The site on this target, a plasmid stabilization protein from Bacillota, poses a mixed chemical problem. Its largely helical surface sets leucines and isoleucines among acidic, basic and polar side chains, so a binder must cover nonpolar patches without leaving the neighboring charges buried and unpaired. All structures and binding outcomes here come from computer prediction, and none is measured in an assay.

Target sequence: MKYSVIRTDKFNDQLTDIILYINATFSKKEAIEYLDFLEIQINNLSEFLYIGVVPSYQPIAKQGYRALVCKQNIIFYKVNEEKKEIVLHIIVSSKKNYLYMI

Starting design, an 82-residue minibinder: MSALELLKEIVRKFRKFWDELEDDKASRYPQEKLKEMARELEELIESGNADLEEFENVADQIEVLIRINRKRYSRYRDDDDD

Modelled complex:
């Protein structure tokens, strides 16, 4: 059984910026390959809801966020068990201060 | 393939994908980026100043945006016709 995946506008904006960055910096091929990889990870997440880790930063963890590491980037998401939904809130570089971006 | 032929192919891909998106009430950000790129492409054509590299760069951006939007539009259905 798969949960529905809801992507926020912020997540979509950030994903688009990441993929466009890869396209501009490396190549279209690498951008598309990374996009395909991300989509596989998101699909796996819809079946394995809690595969992401609980963040160590307690204010974020207390809000119900989980973190899925996707190579250089981290997806912060929440599980809504009542609606059977996963909400992808943001995707950010694992090397940036993402506490500021949440 | 000449720059004009590449441009025509890009416009054709964009219009086909755009028609698929117009019926949908999903997030507007990738759609707004596509509209922006379409305007930029039209300006390049009208200016008469663009070279092949500029067209290719815009084409790559449009293709990437189309791929992102197609995934969002499908809502992760198994639609593998890219």
């Amino acid at each position: 059984m798969k949960y529905s995946v809801i992507r926020t506008d912020k997540f979509n904006d950030q994903l688009t910026d990441i993929i466009l960055y890869i396209n501009a910096t490396f190549s279209k091929k690498e951008a598309i390959e990374y996009l395909d990889f991300l989509e596989i990870q998101i699909n796996n997440l819809s079946e394995f809801l809690y595969i992401g880790v609980v963040p160590s930063y307690q204010p974020i963890a207390k809000q119900g966020y989980r973190a899925l590491v996707c190579k250089q980037n981290i997806i912060f998401y929440k599980v809504n068990e009542e609606k059977k939904e996963i909400v992808l809130h943001i995707i950010v570089s694992s090397k940036k201060n993402y506490l500021y971006m949440i | 393939m000449s720059a004009l032929e590449l441009l025509k192919e890009i416009v054709r891909k964009f219009r086909k994908f755009w028609d698929e998106l117009e019926d949908d009430k999903a997030s507007r950000y990738p759609q707004e980026k596509l509209k922006e790129m379409a305007r930029e492409l039209e300006e390049l054509i009208e200016s008469g100043n663009a070279d092949l590299e500029e067209f290719e760069n815009v084409a790559d951006q449009i293709e990437v945006l189309i791929r992102i939007n197609r995934k969002r539009y499908s809502r992760y259905r198994d639609d593998d016709d890219d």

The starting design meets the target mainly through its third helix, which runs from target K28 past I19, L20, I32 and L35 to E39. Its second helix contributes Y29. Every replacement is made in the binder, and each variant is compared with the working design, the best one up to that point.

## Variant 1: S27R and Q61Y

Binder S27 has no steady contact with the target, and Q61 only grazes target L20 and N23. What the pair produces is essentially unaltered predicted binding, so the starting design stays.

R27 brushes target D9, Y61 rests on target L20, and binder R72 gains hydrogen bonds to target N12 and T16. Binder V64 and I68 lose some nonpolar packing, which may offset these gains.

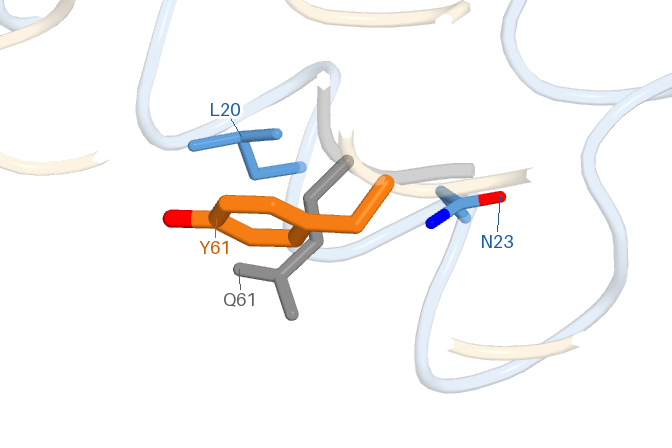
Q61Y near target L20 and N23, with the old side chain gray, the new one orange and target residues blue. In every panel, a dashed line is a polar contact in that particular model; the text counts only contacts that most of the models share.

## Variant 2: Y29H and R72Q

Binder Y29 lies against target D13 and T16 and hydrogen-bonds to D17, while R72 rests on target N12. The predicted outcome is a tighter binder, and it becomes the working design.

H29 keeps the tyrosine's contacts, and Q72 hydrogen-bonds to target T16 and the backbone of N12. The pose shifts, giving binder K33 a salt bridge with target D17 and bringing binder M37 onto target L20. Smaller polar side chains may let the second helix settle closer, though neither replacement can be credited alone.

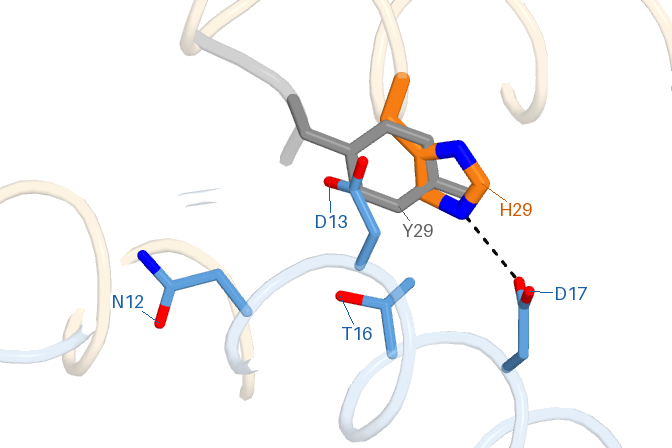
Y29H with target N12, D13, T16 and D17.

## Variant 3: H29F, M37K and Y76L

Binder H29 contacts target D13, T16 and D17, M37 covers target L20, and Y76 has no steady partner. Benchmarked against the working design, this variant ranks lower for predicted binding and is dropped.

F29 only skims target N12, and neither K37 nor L76 holds a contact. Phenylalanine cannot donate the hydrogen bond that tyrosine and histidine offer target D17, and lysine is a poor cover for leucine. Either loss could contribute.

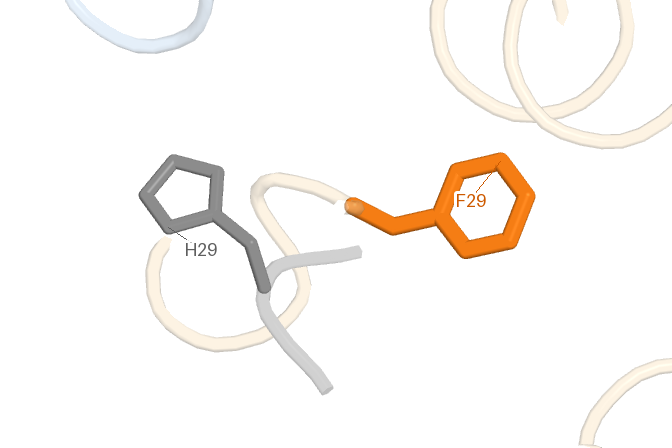
H29F, with the old binder laid onto the new pose.

## Variant 4: K33R, Q61H and R75I

Binder K33 pairs with target D17 and lies on L20, and Q61 grazes target L20 and N23. Binder R75 forms a salt bridge with target E39, close to the like charge of target R7. Swapping in these replacements leaves a far weaker predicted binder, which is discarded.

No reliable pose emerges, so the new contacts are unknown. Isoleucine cannot keep the bridge to target E39, which is one possible cause.

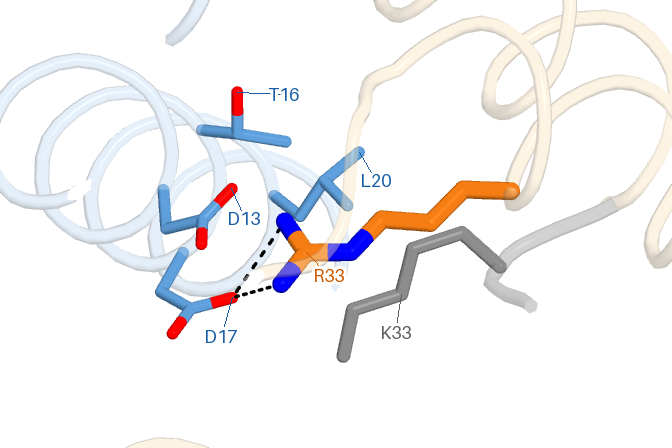
K33R with target D13, T16, D17 and L20.

## Variant 5: D60H and D79N

Binder D60 lies against target K28 and forms a salt bridge with it, while D79, in the tail, has no steady contact. With these replacements, predicted binding weakens sharply, and the working design stands.

The complex cannot be modelled with confidence. Both replacements remove a negative charge, but D60H is the likelier cause because it breaks an interface ion pair.

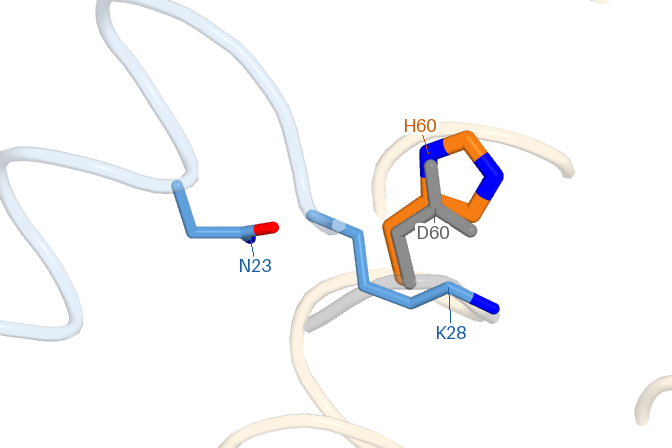
D60H beside target N23 and K28.

## Variant 6: D60S

Here binder D60, the partner of target K28, changes alone. Following D60S, the binder is predicted to bind far more weakly, and the replacement is not kept.

No dependable pose is found. Serine is small and polar but neutral, which suggests that this position needs the carboxylate's charge, its reach, or both.

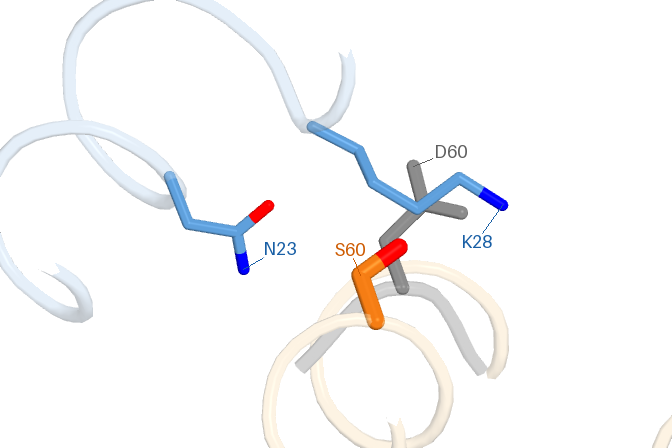
D60S beside target N23 and K28.

## Variant 7: V64L

Binder V64 sits among target L20, N23, K28 and A31. What V64L produces is weaker predicted binding, so valine stays.

L64 reaches target I19 but leaves K28. Elsewhere, binder K33 loses target L20 and binder Q72 loses target N12. The larger side chain probably overfills this spot and disturbs contacts further along the interface.

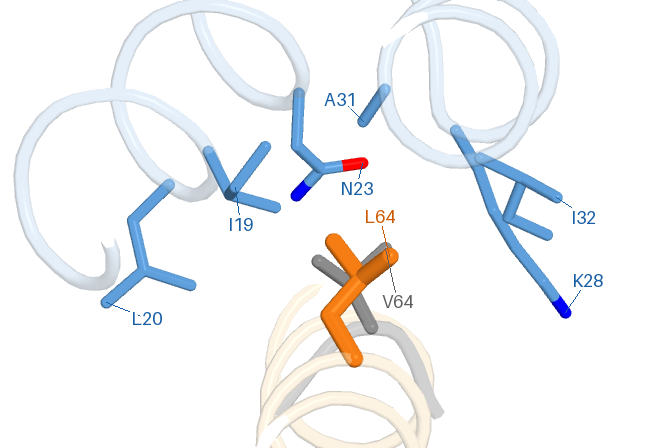
V64L among target I19, L20, N23, K28, A31 and I32.

## Variant 8: D60Q

Glutamine takes the place of binder D60 and its salt bridge to target K28. The computed outcome is a much looser binder, and aspartate is retained.

The model gives no trustworthy pose. Glutamine has ample reach and can hydrogen-bond, so its failure alongside serine points to negative charge as a requirement.

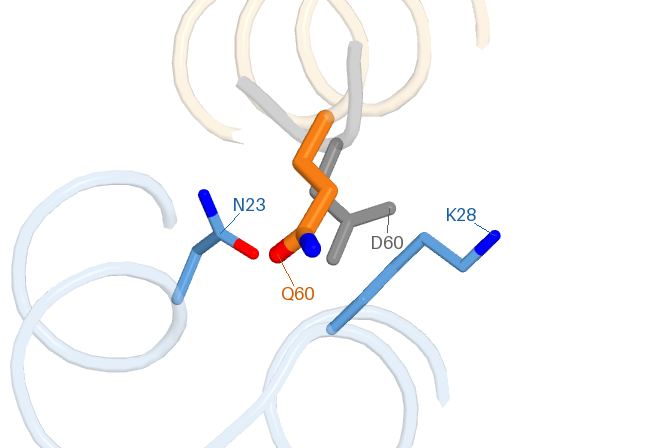
D60Q beside target N23 and K28.

## Variant 9: E63D

Binder E63 rests against target K28, without a salt bridge in the working design. In comparison, the E63D variant ranks higher for predicted binding and is carried forward.

D63 forms that salt bridge, and binder H29 gains a hydrogen bond to the backbone of target D13. Since the charge is unchanged, the benefit probably comes from a shorter side chain placing its carboxylate better.

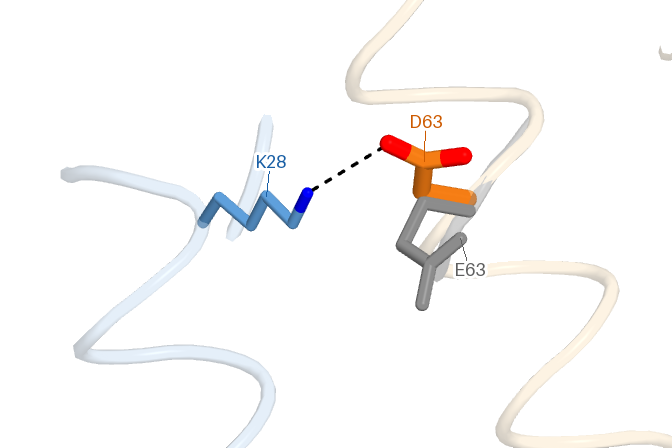
E63D with target K28.

## Variant 10: R67K, I68T and K71Y

Binder R67 lies on target I32 and L35, I68 on target T16 and I19, and K71 on target E39. Swapping in all three gives a stronger predicted binder, which becomes the working design.

K67 keeps the arginine's contacts, T68 touches target T16 and L35, and binder V64 now reaches target I19. Y71 spans target L35 and E39 and hydrogen-bonds to D36. A ring with a hydroxyl plausibly suits this border between nonpolar and acidic surface, but its share of the gain is not isolated.

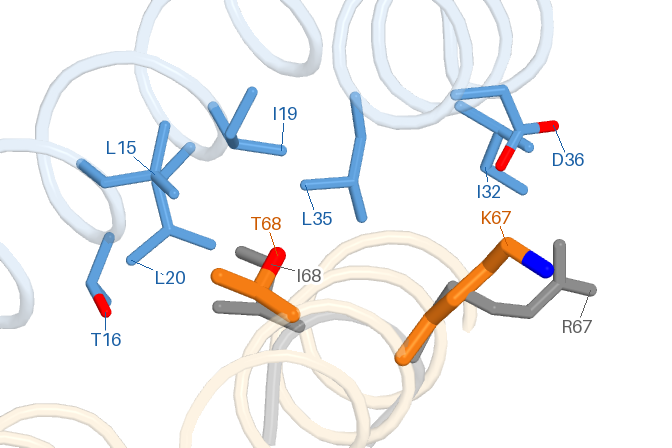
I68T and R67K with target L15, T16, I19, L20, I32, L35 and D36.

## Variant 11: A26K, L65H and Y71I

Binder A26 grazes target D9, L65 grazes target T16 and L20, and Y71 engages target L35, D36 and E39. With these replacements, predicted binding falls steeply, and none is kept.

No pose is well supported. Isoleucine cannot hydrogen-bond to target D36, and histidine puts a polar ring near target L20, but the effects cannot be separated.

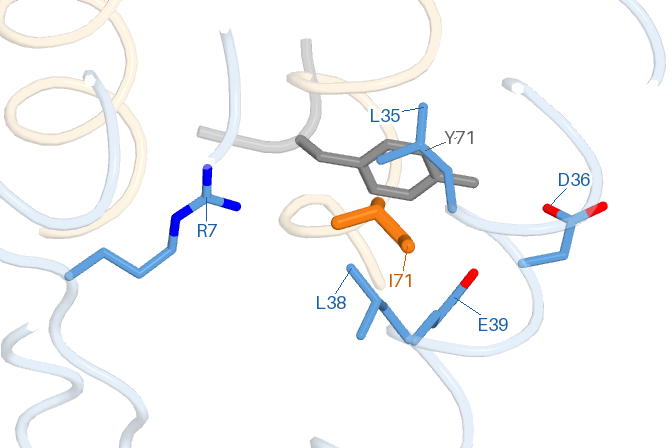
Y71I with target R7, L35, D36, L38 and E39.

## Variant 12: K13E and D82Q

Neither binder K13, in the first helix, nor the terminal D82 has a steady target contact. Following their replacement, the binder is expected to bind much more weakly, and the variant is set aside.

The pose is uncertain, and the known contacts do not explain the loss. An effect on the binder's fold or overall charge is possible.

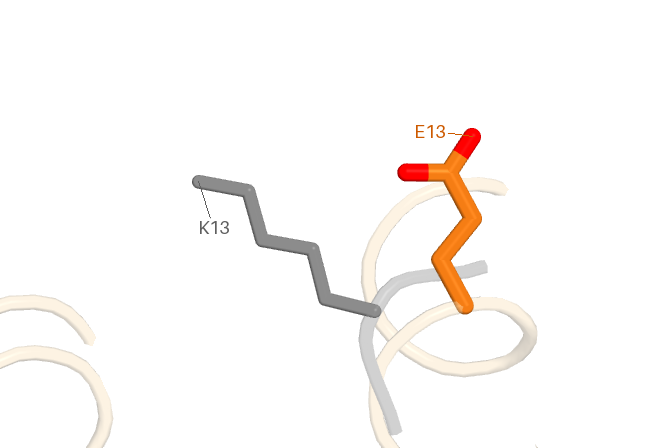
K13E, with the variant laid onto the earlier design's pose.

## Variant 13: K33S, D63S and T68I

Binder K33 pairs with target D17 and lies on L20, D63 pairs with target K28, and T68 touches target T16 and L35. What these replacements produce is far weaker predicted binding, so the working design is unchanged.

S33 has no steady contact, and S63 only brushes target K28. I68 adds target I19, but binder M37 and V64 both slip off target L20. The lost salt bridges and the uncovered leucine probably outweigh the added packing.

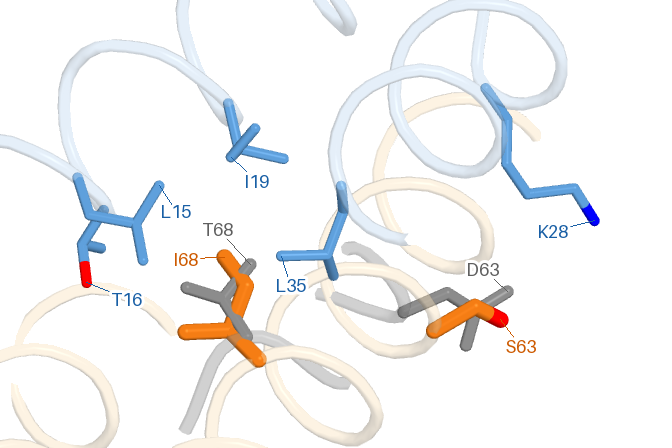
T68I and D63S with target L15, T16, I19, K28 and L35.

## Variant 14: P30I

Binder P30, in the second helix, has no steady target contact. The predicted outcome of P30I is a binder about on par with the working design, which keeps its proline.

I30 skims target T16, while binder V64 loses target A31. This position appears too peripheral for a nonpolar side chain to add much.

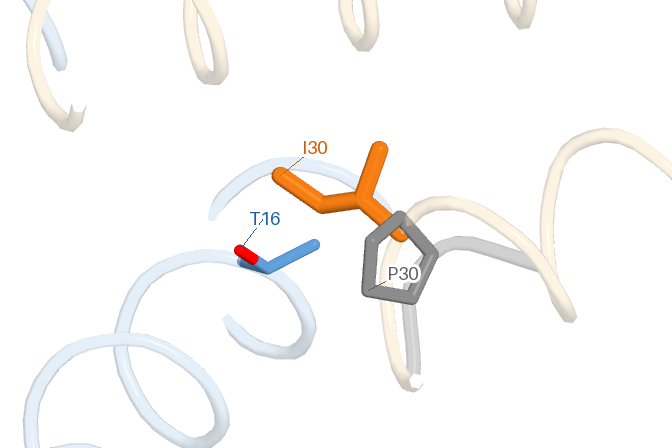
P30I near target T16.

## Variant 15: K33R, D60E and K67R

Binder K33 contacts target D17 and L20, D60 lies against target K28, and K67 covers target I32 and L35. Benchmarked against the working design, this variant ranks far lower for predicted binding and is rejected.

The new side chains keep those contacts, and R67 even adds a salt bridge to target D36. Binder V64 loses target A31, which hardly explains so large a drop. Every replacement preserves charge but lengthens the side chain, so a poorer fit is plausible.

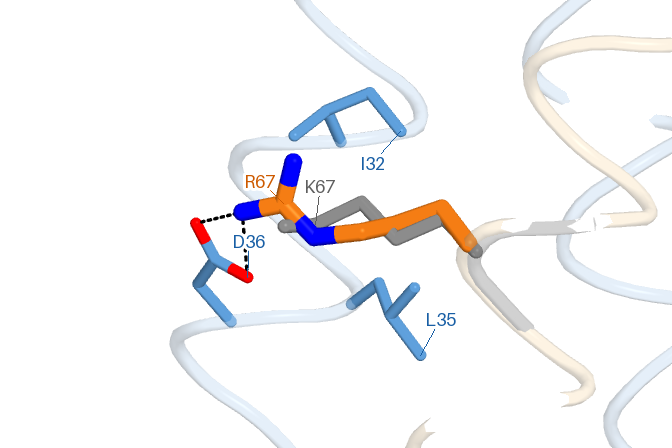
K67R with target I32, L35 and D36.

## Variant 16: E46A, T68I and S74A

Binder T68 touches target T16 and L35, whereas E46 and S74 have no steady partners. Swapping in these replacements leaves a weaker predicted binder, and they are dropped.

The alanines make no lasting contact. I68 again reaches target I19, but binder V64 loses target I19 and A31. As in variant 13, isoleucine may crowd the valine, although T68I is not tested alone.

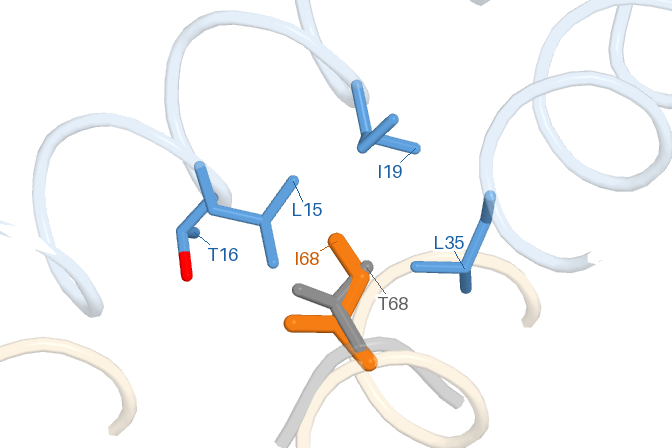
T68I with target L15, T16, I19 and L35.

## Variant 17: K25R and K33H

Binder K25 grazes target D9, and K33 bridges to target D17 while lying on L20. With this pair, predicted binding weakens greatly, and both lysines stay.

No credible pose results. Histidine is shorter and mostly neutral, so it probably cannot sustain the salt bridge, though K25R may also contribute.

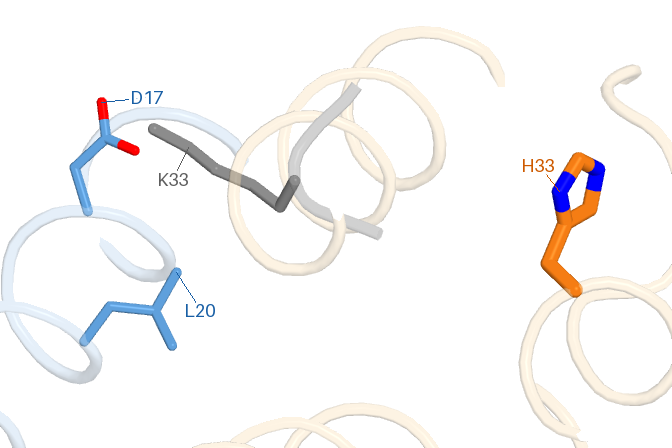
K33H near target D17 and L20, with the variant laid onto the earlier design's pose.

## Variant 18: D19A, Y76R and D78K

Binder D19 in the first helix, Y76 in the third and D78 in the tail all lack steady target contacts. Following these replacements, the binder is predicted to bind more strongly, and the variant becomes the working design.

The new residues also lack steady contacts, so the interface does not explain the gain. A more positive binder may suit the site's many acidic residues, and alanine may stabilize the first helix.

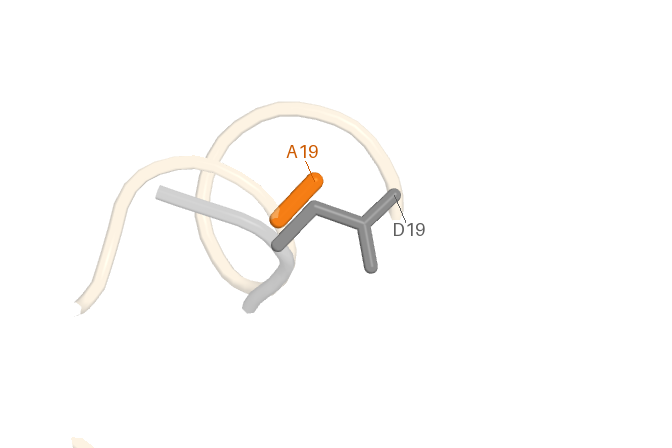
D19A in the binder, with no target residue close enough to draw.

## Variant 19: D60S, V64P and R75K

Binder D60 pairs with target K28, and V64 sits among target I19, L20, N23, K28 and A31. Binder R75 pairs with target E39 near R7. What these replacements produce is far weaker predicted binding, and they are not adopted.

The model cannot place the binder reliably. D60S is already damaging alone, and proline probably distorts the third helix. Nothing separate can be concluded about R75K.

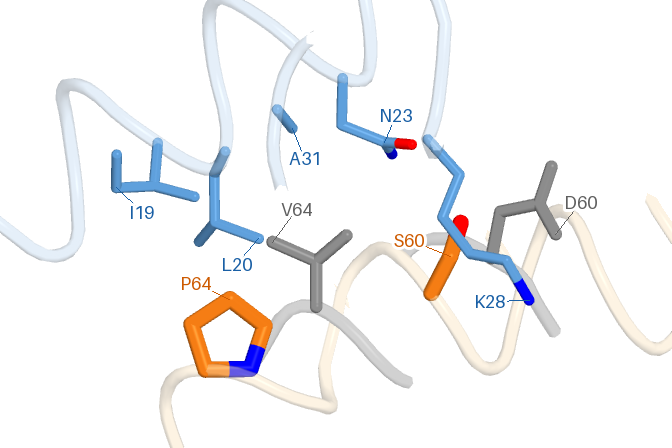
V64P and D60S near target I19, L20, N23, K28 and A31, with the variant laid onto the earlier design's pose.

## The resulting design

The best design overall is variant 18, which carries D19A, Y29H, E63D, R67K, I68T, K71Y, R72Q, Y76R and D78K. Its predicted binding is far better than that of the starting design, and its interface is modelled with confidence.

Final sequence: MSALELLKEIVRKFRKFWAELEDDKASRHPQEKLKEMARELEELIESGNADLEEFENVADQIDVLIKTNRYQYSRRRKDDDD

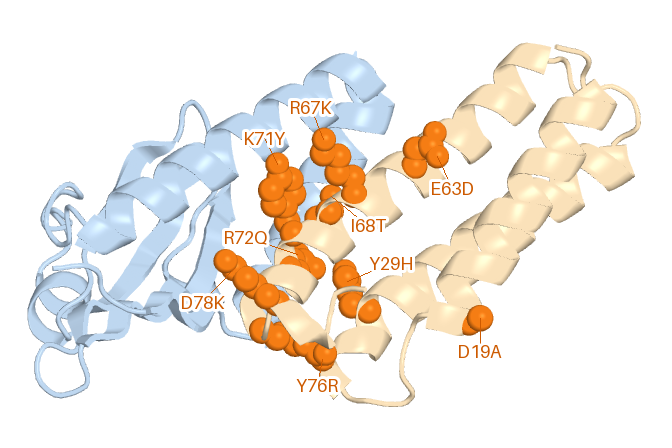
The whole final complex, with the target pale blue, the binder pale orange and side chains that differ from the start as orange spheres.

## What the target wants

The predictions favor a compact nonpolar center flanked by matched charges. Target K28 calls for short acidic side chains at binder positions 60 and 63, and valine fits better than leucine at binder position 64, over target I19, L20 and A31. Single replacements support these three preferences.

The remaining evidence comes from combined replacements. On the second helix, the predictions favor a hydrogen-bond donor such as H29 and the positive K33 facing target D17, with nonpolar M37 covering target L20. On the third, they favor K67 and a small T68 against target L35, Y71 reaching target D36, Q72 hydrogen-bonding to target N12 and T16, and R75 pairing with target E39.

The changes to avoid are neutralizing binder position 60 and enlarging position 64, and probably also removing the partners of target D17 or adding bulk at position 68. Preserving charge or adding a contact does not guarantee better predicted binding, and residues away from the interface can shift it in either direction.